# Recognizing a strand and its neighboring helices on a PAPS 3'-phosphatase

An exposed β-strand poses a double chemical problem: its backbone offers hydrogen bonds that demand precise alignment, while the side chains around it offer surfaces of uneven shape and polarity. The site studied here, on the 3'-phosphoadenosine 5'-phosphosulfate (PAPS) 3'-phosphatase from Pseudomonadaceae, combined such a strand with helices and glycine-containing loops. All structures and effects on binding described below came from computation, not experiment.

Target sequence: MVSMPTNGRFYVGGAGLGAWRCDEGGTPVAIQVRDVPGPGEAFTVVASRRHSSPEQERLLAGLSASLGELQLANIGSSLKFCLLAEGAADCYPRLAPTSQWDTAAAQGVLEGAGGEVLDLRGDAFCYPARESLLNEFFLALPAKAAWRSRLLELARG

Starting 88-residue minibinder: GEDDRFDRRLDRIAERYKDSTDPEKRESYESIKKYRKLSPSRQKQVRALFRPIYEKAAERGKDKDKKARVLALFFVEEDGSDIFFFFV

The predicted pose of the binder on its target:
């Protein structure tokens, strides 16, 4: 039986320090957000398949109206921030309660890759000290995205 | 060596944080525990990537207005991921 070959992948990064991915047995590879989808690629939004809300659905509809047809990446776990950090997706809005905790560590990788995580006011998202479900809402995106202001408008409502 | 010193520093941080209620310290503690459960060869791989970045983050943290987070994610097939991060 073949052992589990995908285990051992590591991500590391921090704001101002860069970001890297390293596969088991491989050499570290620098990673970076993508500011726009590549040729022939749809704008890709990371979304939890189990958690949605009227706010999330309204945001997605508005993004589609502004940017065209969206592709949804329905992926679990901490991989969400890492997909953005690798340039495999374009944004990750979380406007719904979730039982899964996103970590300050994954935010550091995304920030090192040129992304940011914002609260709904457009300020940097702060991990500890969250006291309510509304304090858990955030938007993860490339820091230099041309559509940043539009995303914030849609998230506010 | 440097590997032993780095690991001992992590063990000291874990001991200091083991009963903390601070969410960031809890996460650091749990991440160090996950690191220490990896095989020796995987720990060596993680250290090789982390140490230079952690040292840069520590040097940058002496700059009074800056902080950095350093983390590694490990993905086990369908079981999810392990996350390691350290505050400077």

The binder met the target mainly through its helix 3 and strand 1. Each mutant was built on the running best and compared with it.

## Helix 3 and strand 1

The first mutant was P52L+L71F. Binder P52, in helix 3, had no steady target contact, while L71, in strand 1, rested against target A105 and G108. The pair made a better predicted binder and became the running best. L52 reached target W20 and P28, and F71 lay against target L17. Leucine plausibly added nonpolar surface and suited the helix better than proline, although neither swap was tested alone.

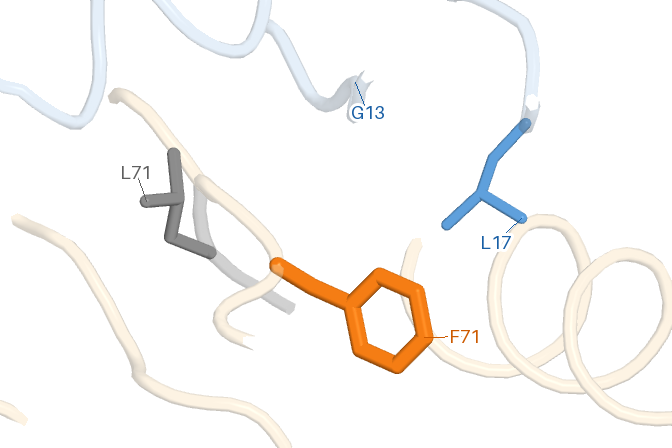
L71F near target G13 and L17, with the old binder laid onto the new pose, the old side chain gray, the new one orange and target residues blue. These views use one predicted model apiece and draw its polar contacts as dashes; the description keeps to bonds found in a majority of the models.

In Q45A+I53V+A72Y, the original helix residue Q45 had touched target F10 and C22 and hydrogen-bonded to the backbone of D23 and G26. I53 had covered target V12, G13, L17 and W20, and A72 had touched A105. This mutant came out behind in the prediction. The binder shifted, A45 kept only F10, V53 kept only V12 and W20, and Y72 met L17. Shortening two helix side chains may have cost too much packing.

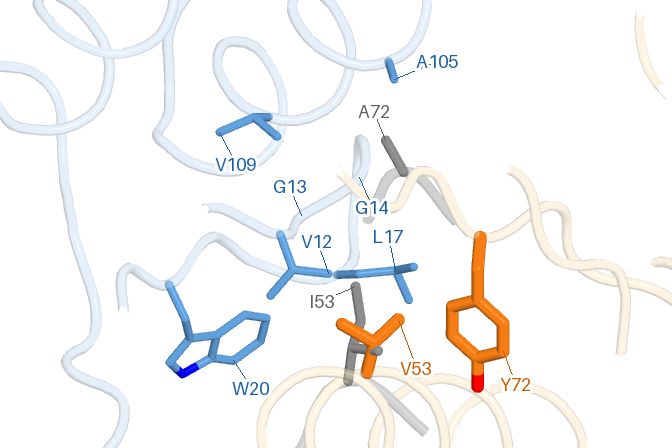
I53V and A72Y with target V12, L17, W20 and A105.

L49I altered a helix leucine that lay among target F10, V12, C22 and P28. The result was a poorer predicted binder. I49 retained just F10 and P28, and binder L52 and I53 also lost contacts. Since the two residues are isomers, shape was the likely cause: isoleucine branches nearer the backbone and apparently filled this patch less well.

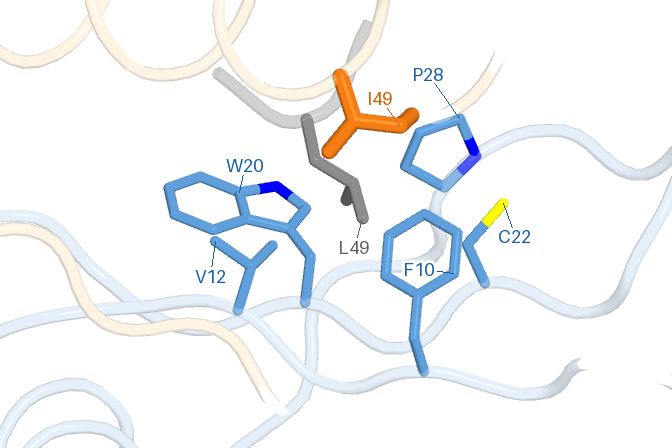
L49I among target F10, V12, W20, C22 and P28.

Q45V+A72Y+F74I revisited binder Q45, beside target F10 and C22, and A72, beside target A105. It also replaced F74, which in the running best paired with the backbone of target Y11 and touched Y11, S78, C82, A105 and A106. The prediction put this mutant ahead, and all three swaps were carried forward.

V45 kept F10 and C22 without glutamine's hydrogen bonds. Y72 paired with the backbone of G13 and lay over A104, A105 and G108, while I74 kept the Y11 pairing and fitted among S78, A105, A106 and V109. Binder S41 and R42 gained a hydrogen bond and a salt bridge, respectively, to target E24. Longer strand pairing may have helped, but A72Y had now appeared in both a gain and a loss, so no single swap could claim the credit.

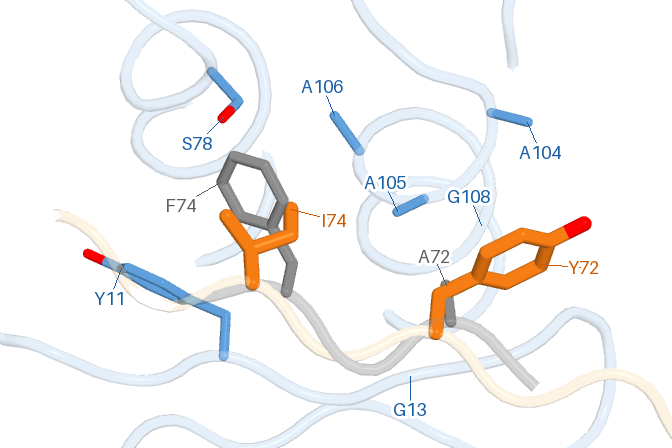
F74I and A72Y with target Y11, G13, S78, A105 and G108.

## The two ends of the helical contact and the adjoining strand

R60M+Y72M replaced binder R60, which touched target G16 and L17 and hydrogen-bonded to the G16 backbone, and Y72, which paired with G13 and covered A104, A105 and G108. It was a poorer predicted binder. M60 kept the packing without the hydrogen bond, and M72 touched only target V12. Either lost anchor could have been responsible.

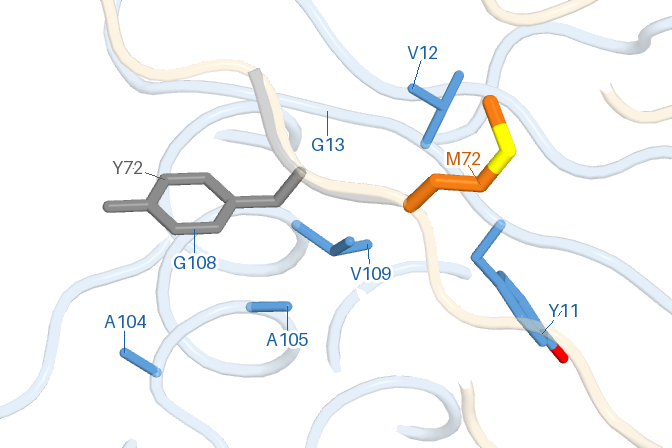
Y72M with target V12, G13, A104, A105 and G108.

V45R exchanged the binder valine lying against target F10 and C22 for a long, charged residue. In the prediction it fell behind. R45 kept both contacts, reached E24 and hydrogen-bonded to the backbone of G8 and C22, but binder S41 lost its hydrogen bond to E24. The new bonds perhaps failed to repay the cost of ordering arginine and stripping away its water.

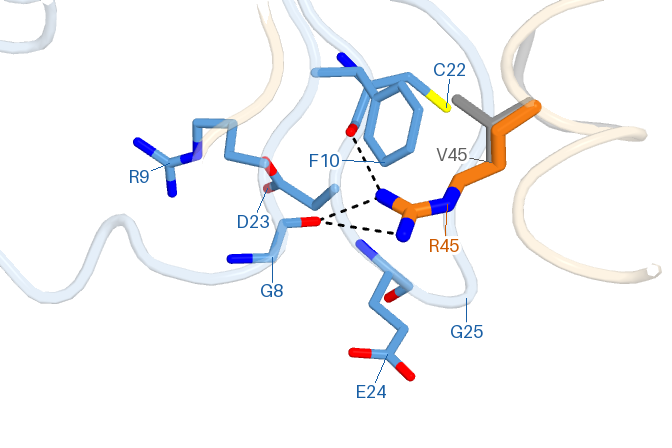
V45R with target G8, F10, C22 and E24.

V46R+K56R+I74S changed binder V46, on target F10; K56, on target W20; and I74, paired with target Y11 and nestled among S78, A105, A106 and V109. A far poorer predicted binder resulted. R46 still touched F10, but R56 hardly grazed W20. The strand slipped in register, so that S74 paired with G13 and binder V76 took over Y11. Small, polar serine may have failed to hold the strand in place, though the arginines could have contributed.

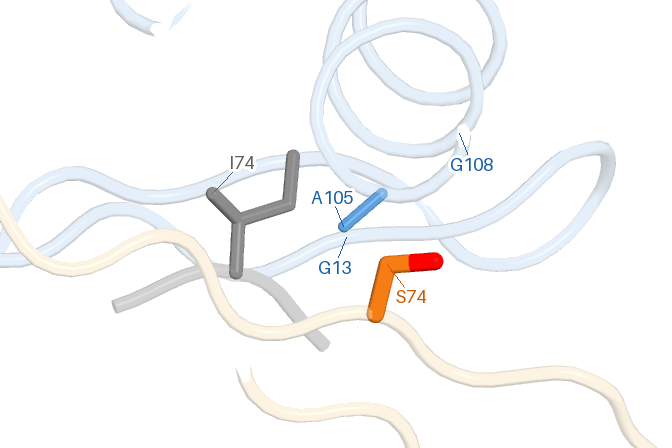
I74S near target G13, A105 and G108, with the old binder laid onto the new pose.

V45A trimmed the binder valine that touched target F10 and C22. This mutant came out behind in the prediction. Alanine reached only F10, and binder L73 and L75's predecessor F75 lost contacts with target F10 and G8, respectively. Together with V45R, this suggested a preference for a compact nonpolar side chain still large enough to reach C22.

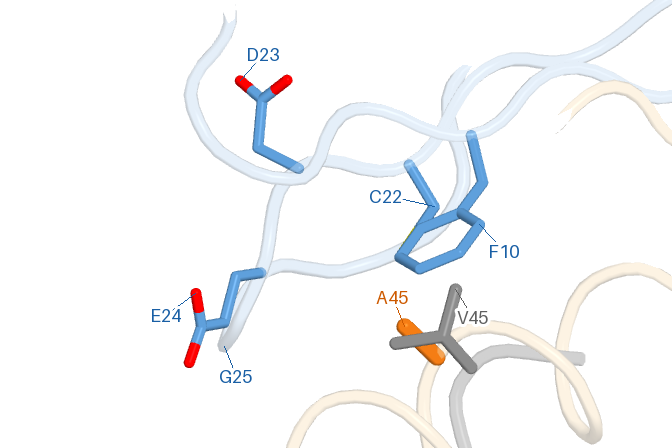
V45A beside target F10 and C22.

I53K+Y72W+F75V replaced binder I53, on target V12, G13, L17 and W20; Y72, along target G13, A104, A105 and G108; and F75, on target G8 and F10. The prediction left it far behind. No reliable bound arrangement emerged, so contacts could not explain the result. Placing lysine's charge in a nonpolar patch was one plausible cause.

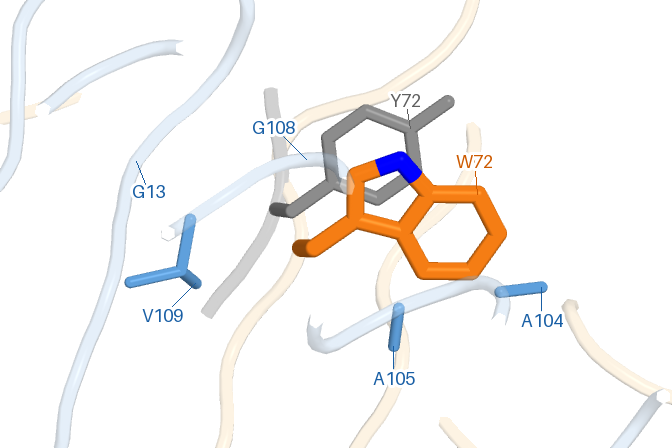
Y72W with target G13, A104, A105, G108 and V109.

## Strand 1 and the loop beyond it

F75L, on its own, changed the binder phenylalanine resting on target G8 and F10. It proved a better predicted binder and became the running best. Leucine touched the same residues, so the contacts did not explain the gain; a smaller side chain may simply have fitted more easily.

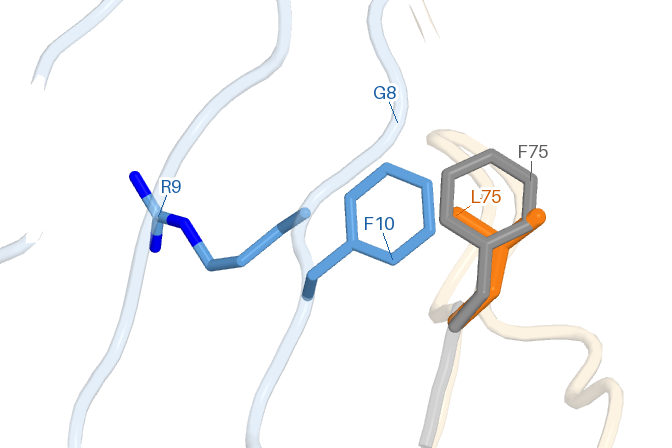
F75L beside target G8, R9 and F10.

V76I enlarged a binder valine that paired with the backbone of target R9 and touched Y11 and L79. Predicted binding was essentially unchanged, and valine stayed. I76 preserved the pairing and the Y11 contact but lost L79. Both β-branched residues seemed to suit the strand, with no benefit from the extra carbon.

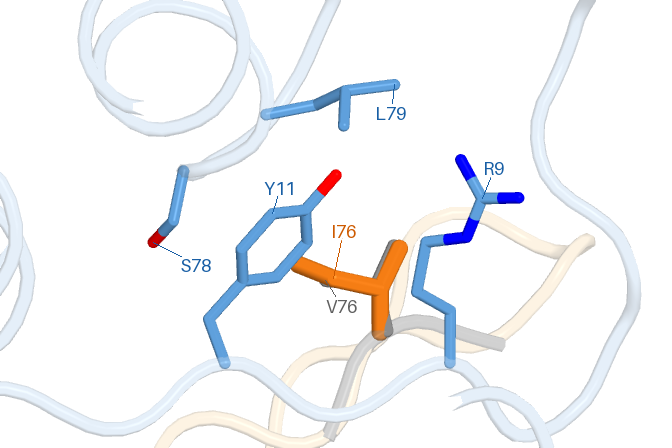
V76I with target R9, Y11, S78 and L79.

In I74L+E77Q+E78L, binder I74 had paired with target Y11 and touched S78, A105, A106 and V109, E77 had lacked a steady partner, and the loop residue E78 had touched target T6. The combination was a poorer predicted binder. L78 added target M4 and Q77 stayed unengaged, while L74 kept its pairing but lost A105 and V109. A looser fit at position 74 was a possible reason, though it was not isolated.

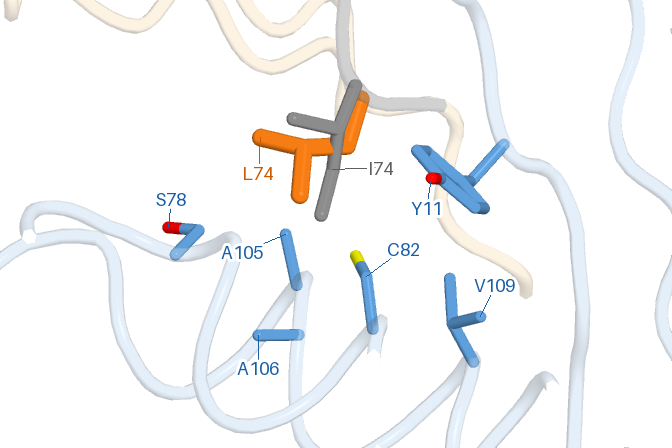
I74L with target Y11, S78, A105, A106 and V109.

## The middle of helix 3 and the flanking contacts

L49E put a carboxylate in place of the binder leucine surrounded by target F10, V12, C22 and P28. It came out far behind in the prediction, and the complex could not be modelled with confidence. Burying a charge among these uncharged, largely nonpolar residues was probably too costly. Along with L49I, it suggested that both shape and hydrophobicity mattered here.

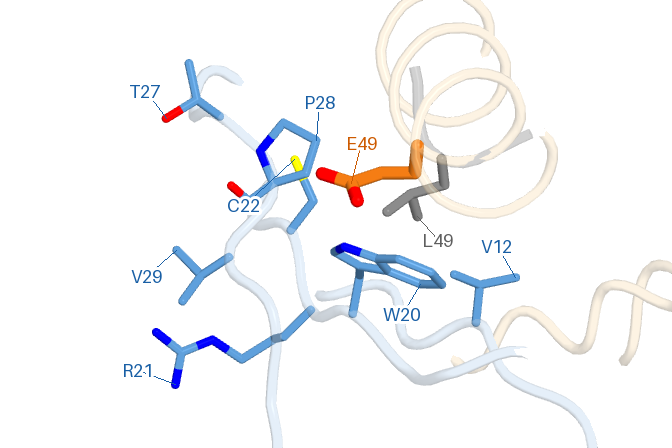
L49E near target V12, W20, C22 and P28, with the mutant laid onto the earlier design's pose.

A57K+Y72H changed binder A57, which only brushed target L17, and Y72, which paired with target G13 and covered A104, A105 and G108. The mutant finished about level in the prediction and was not kept. K57 leaned on L17. H72 held the G13 pairing and lost A104, but hydrogen-bonded to the backbone of A105 and G108. Histidine may have substituted adequately for tyrosine, or the two swaps may have offset each other.

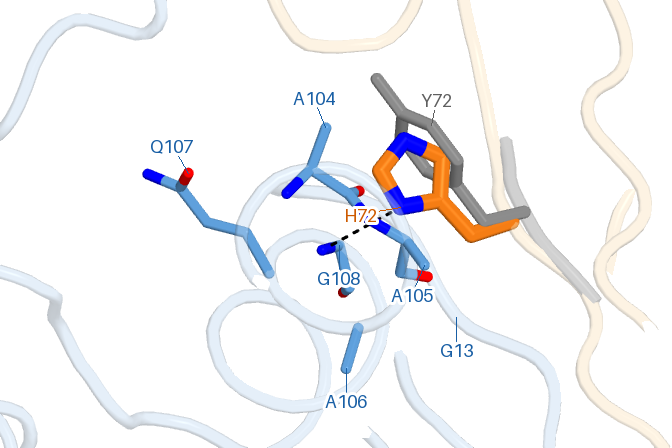
Y72H with target G13, A104, A105 and G108.

G80Y+D82Y altered strand 2, where binder G80 made a backbone hydrogen bond to target S77, and binder D82 hydrogen-bonded to the backbone and side chain of target S78. The outcome was a poorer predicted binder. Neither tyrosine found a steady contact, and binder F84 lost target S78 and A105. The bulky rings probably disrupted a close polar fit without replacing it.

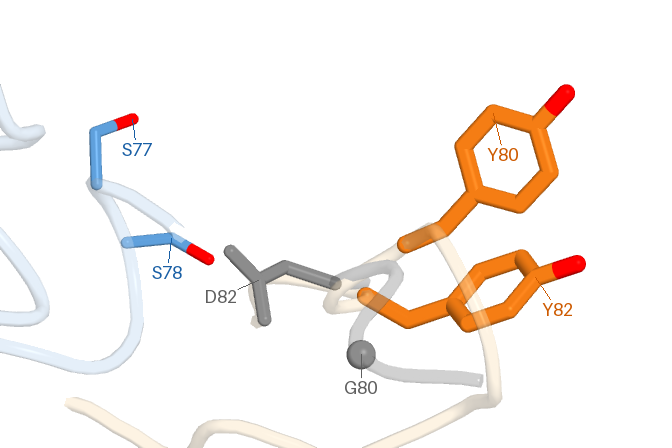
D82Y and G80Y beside target S77 and S78.

## The assembled interface

The best design overall carried Q45V+P52L+L71F+A72Y+F74I+F75L. It was a far better predicted binder than the starting design, and its interface was modelled with confidence.

Final sequence: GEDDRFDRRLDRIAERYKDSTDPEKRESYESIKKYRKLSPSRQKVVRALFRLIYEKAAERGKDKDKKARVFYLILVEEDGSDIFFFFV

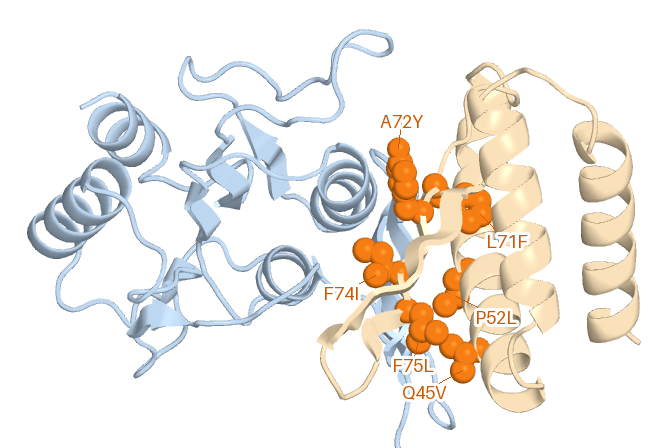
The final complex, with the target pale blue, the binder pale orange and side chains that differ from the start as orange spheres.

The predictions favored a nonpolar helix face over target F10, V12, W20, C22 and P28. Leucine at binder 49 and valine at 45 had the most direct support, while L52 and I53 completed the patch. Beside it, they favored a strand with binder 72, 74 and 76 paired to target G13, Y11 and R9. That strand did best with leucine at 75 and either valine or isoleucine at 76. On evidence from combined swaps only, it also preferred isoleucine at 74 and tyrosine, or perhaps histidine, at 72.

Polar contacts in the favored design lay around the rim: binder S41 and R42 at target E24, R60 at the A15–G16 loop, and G80 and D82 at target S77 and S78. The predictions argued against charge or β-branching at binder 49, and against alanine or arginine at 45. Less conclusively, they also discouraged lysine at 53, serine at 74 and bulky rings at 80 and 82.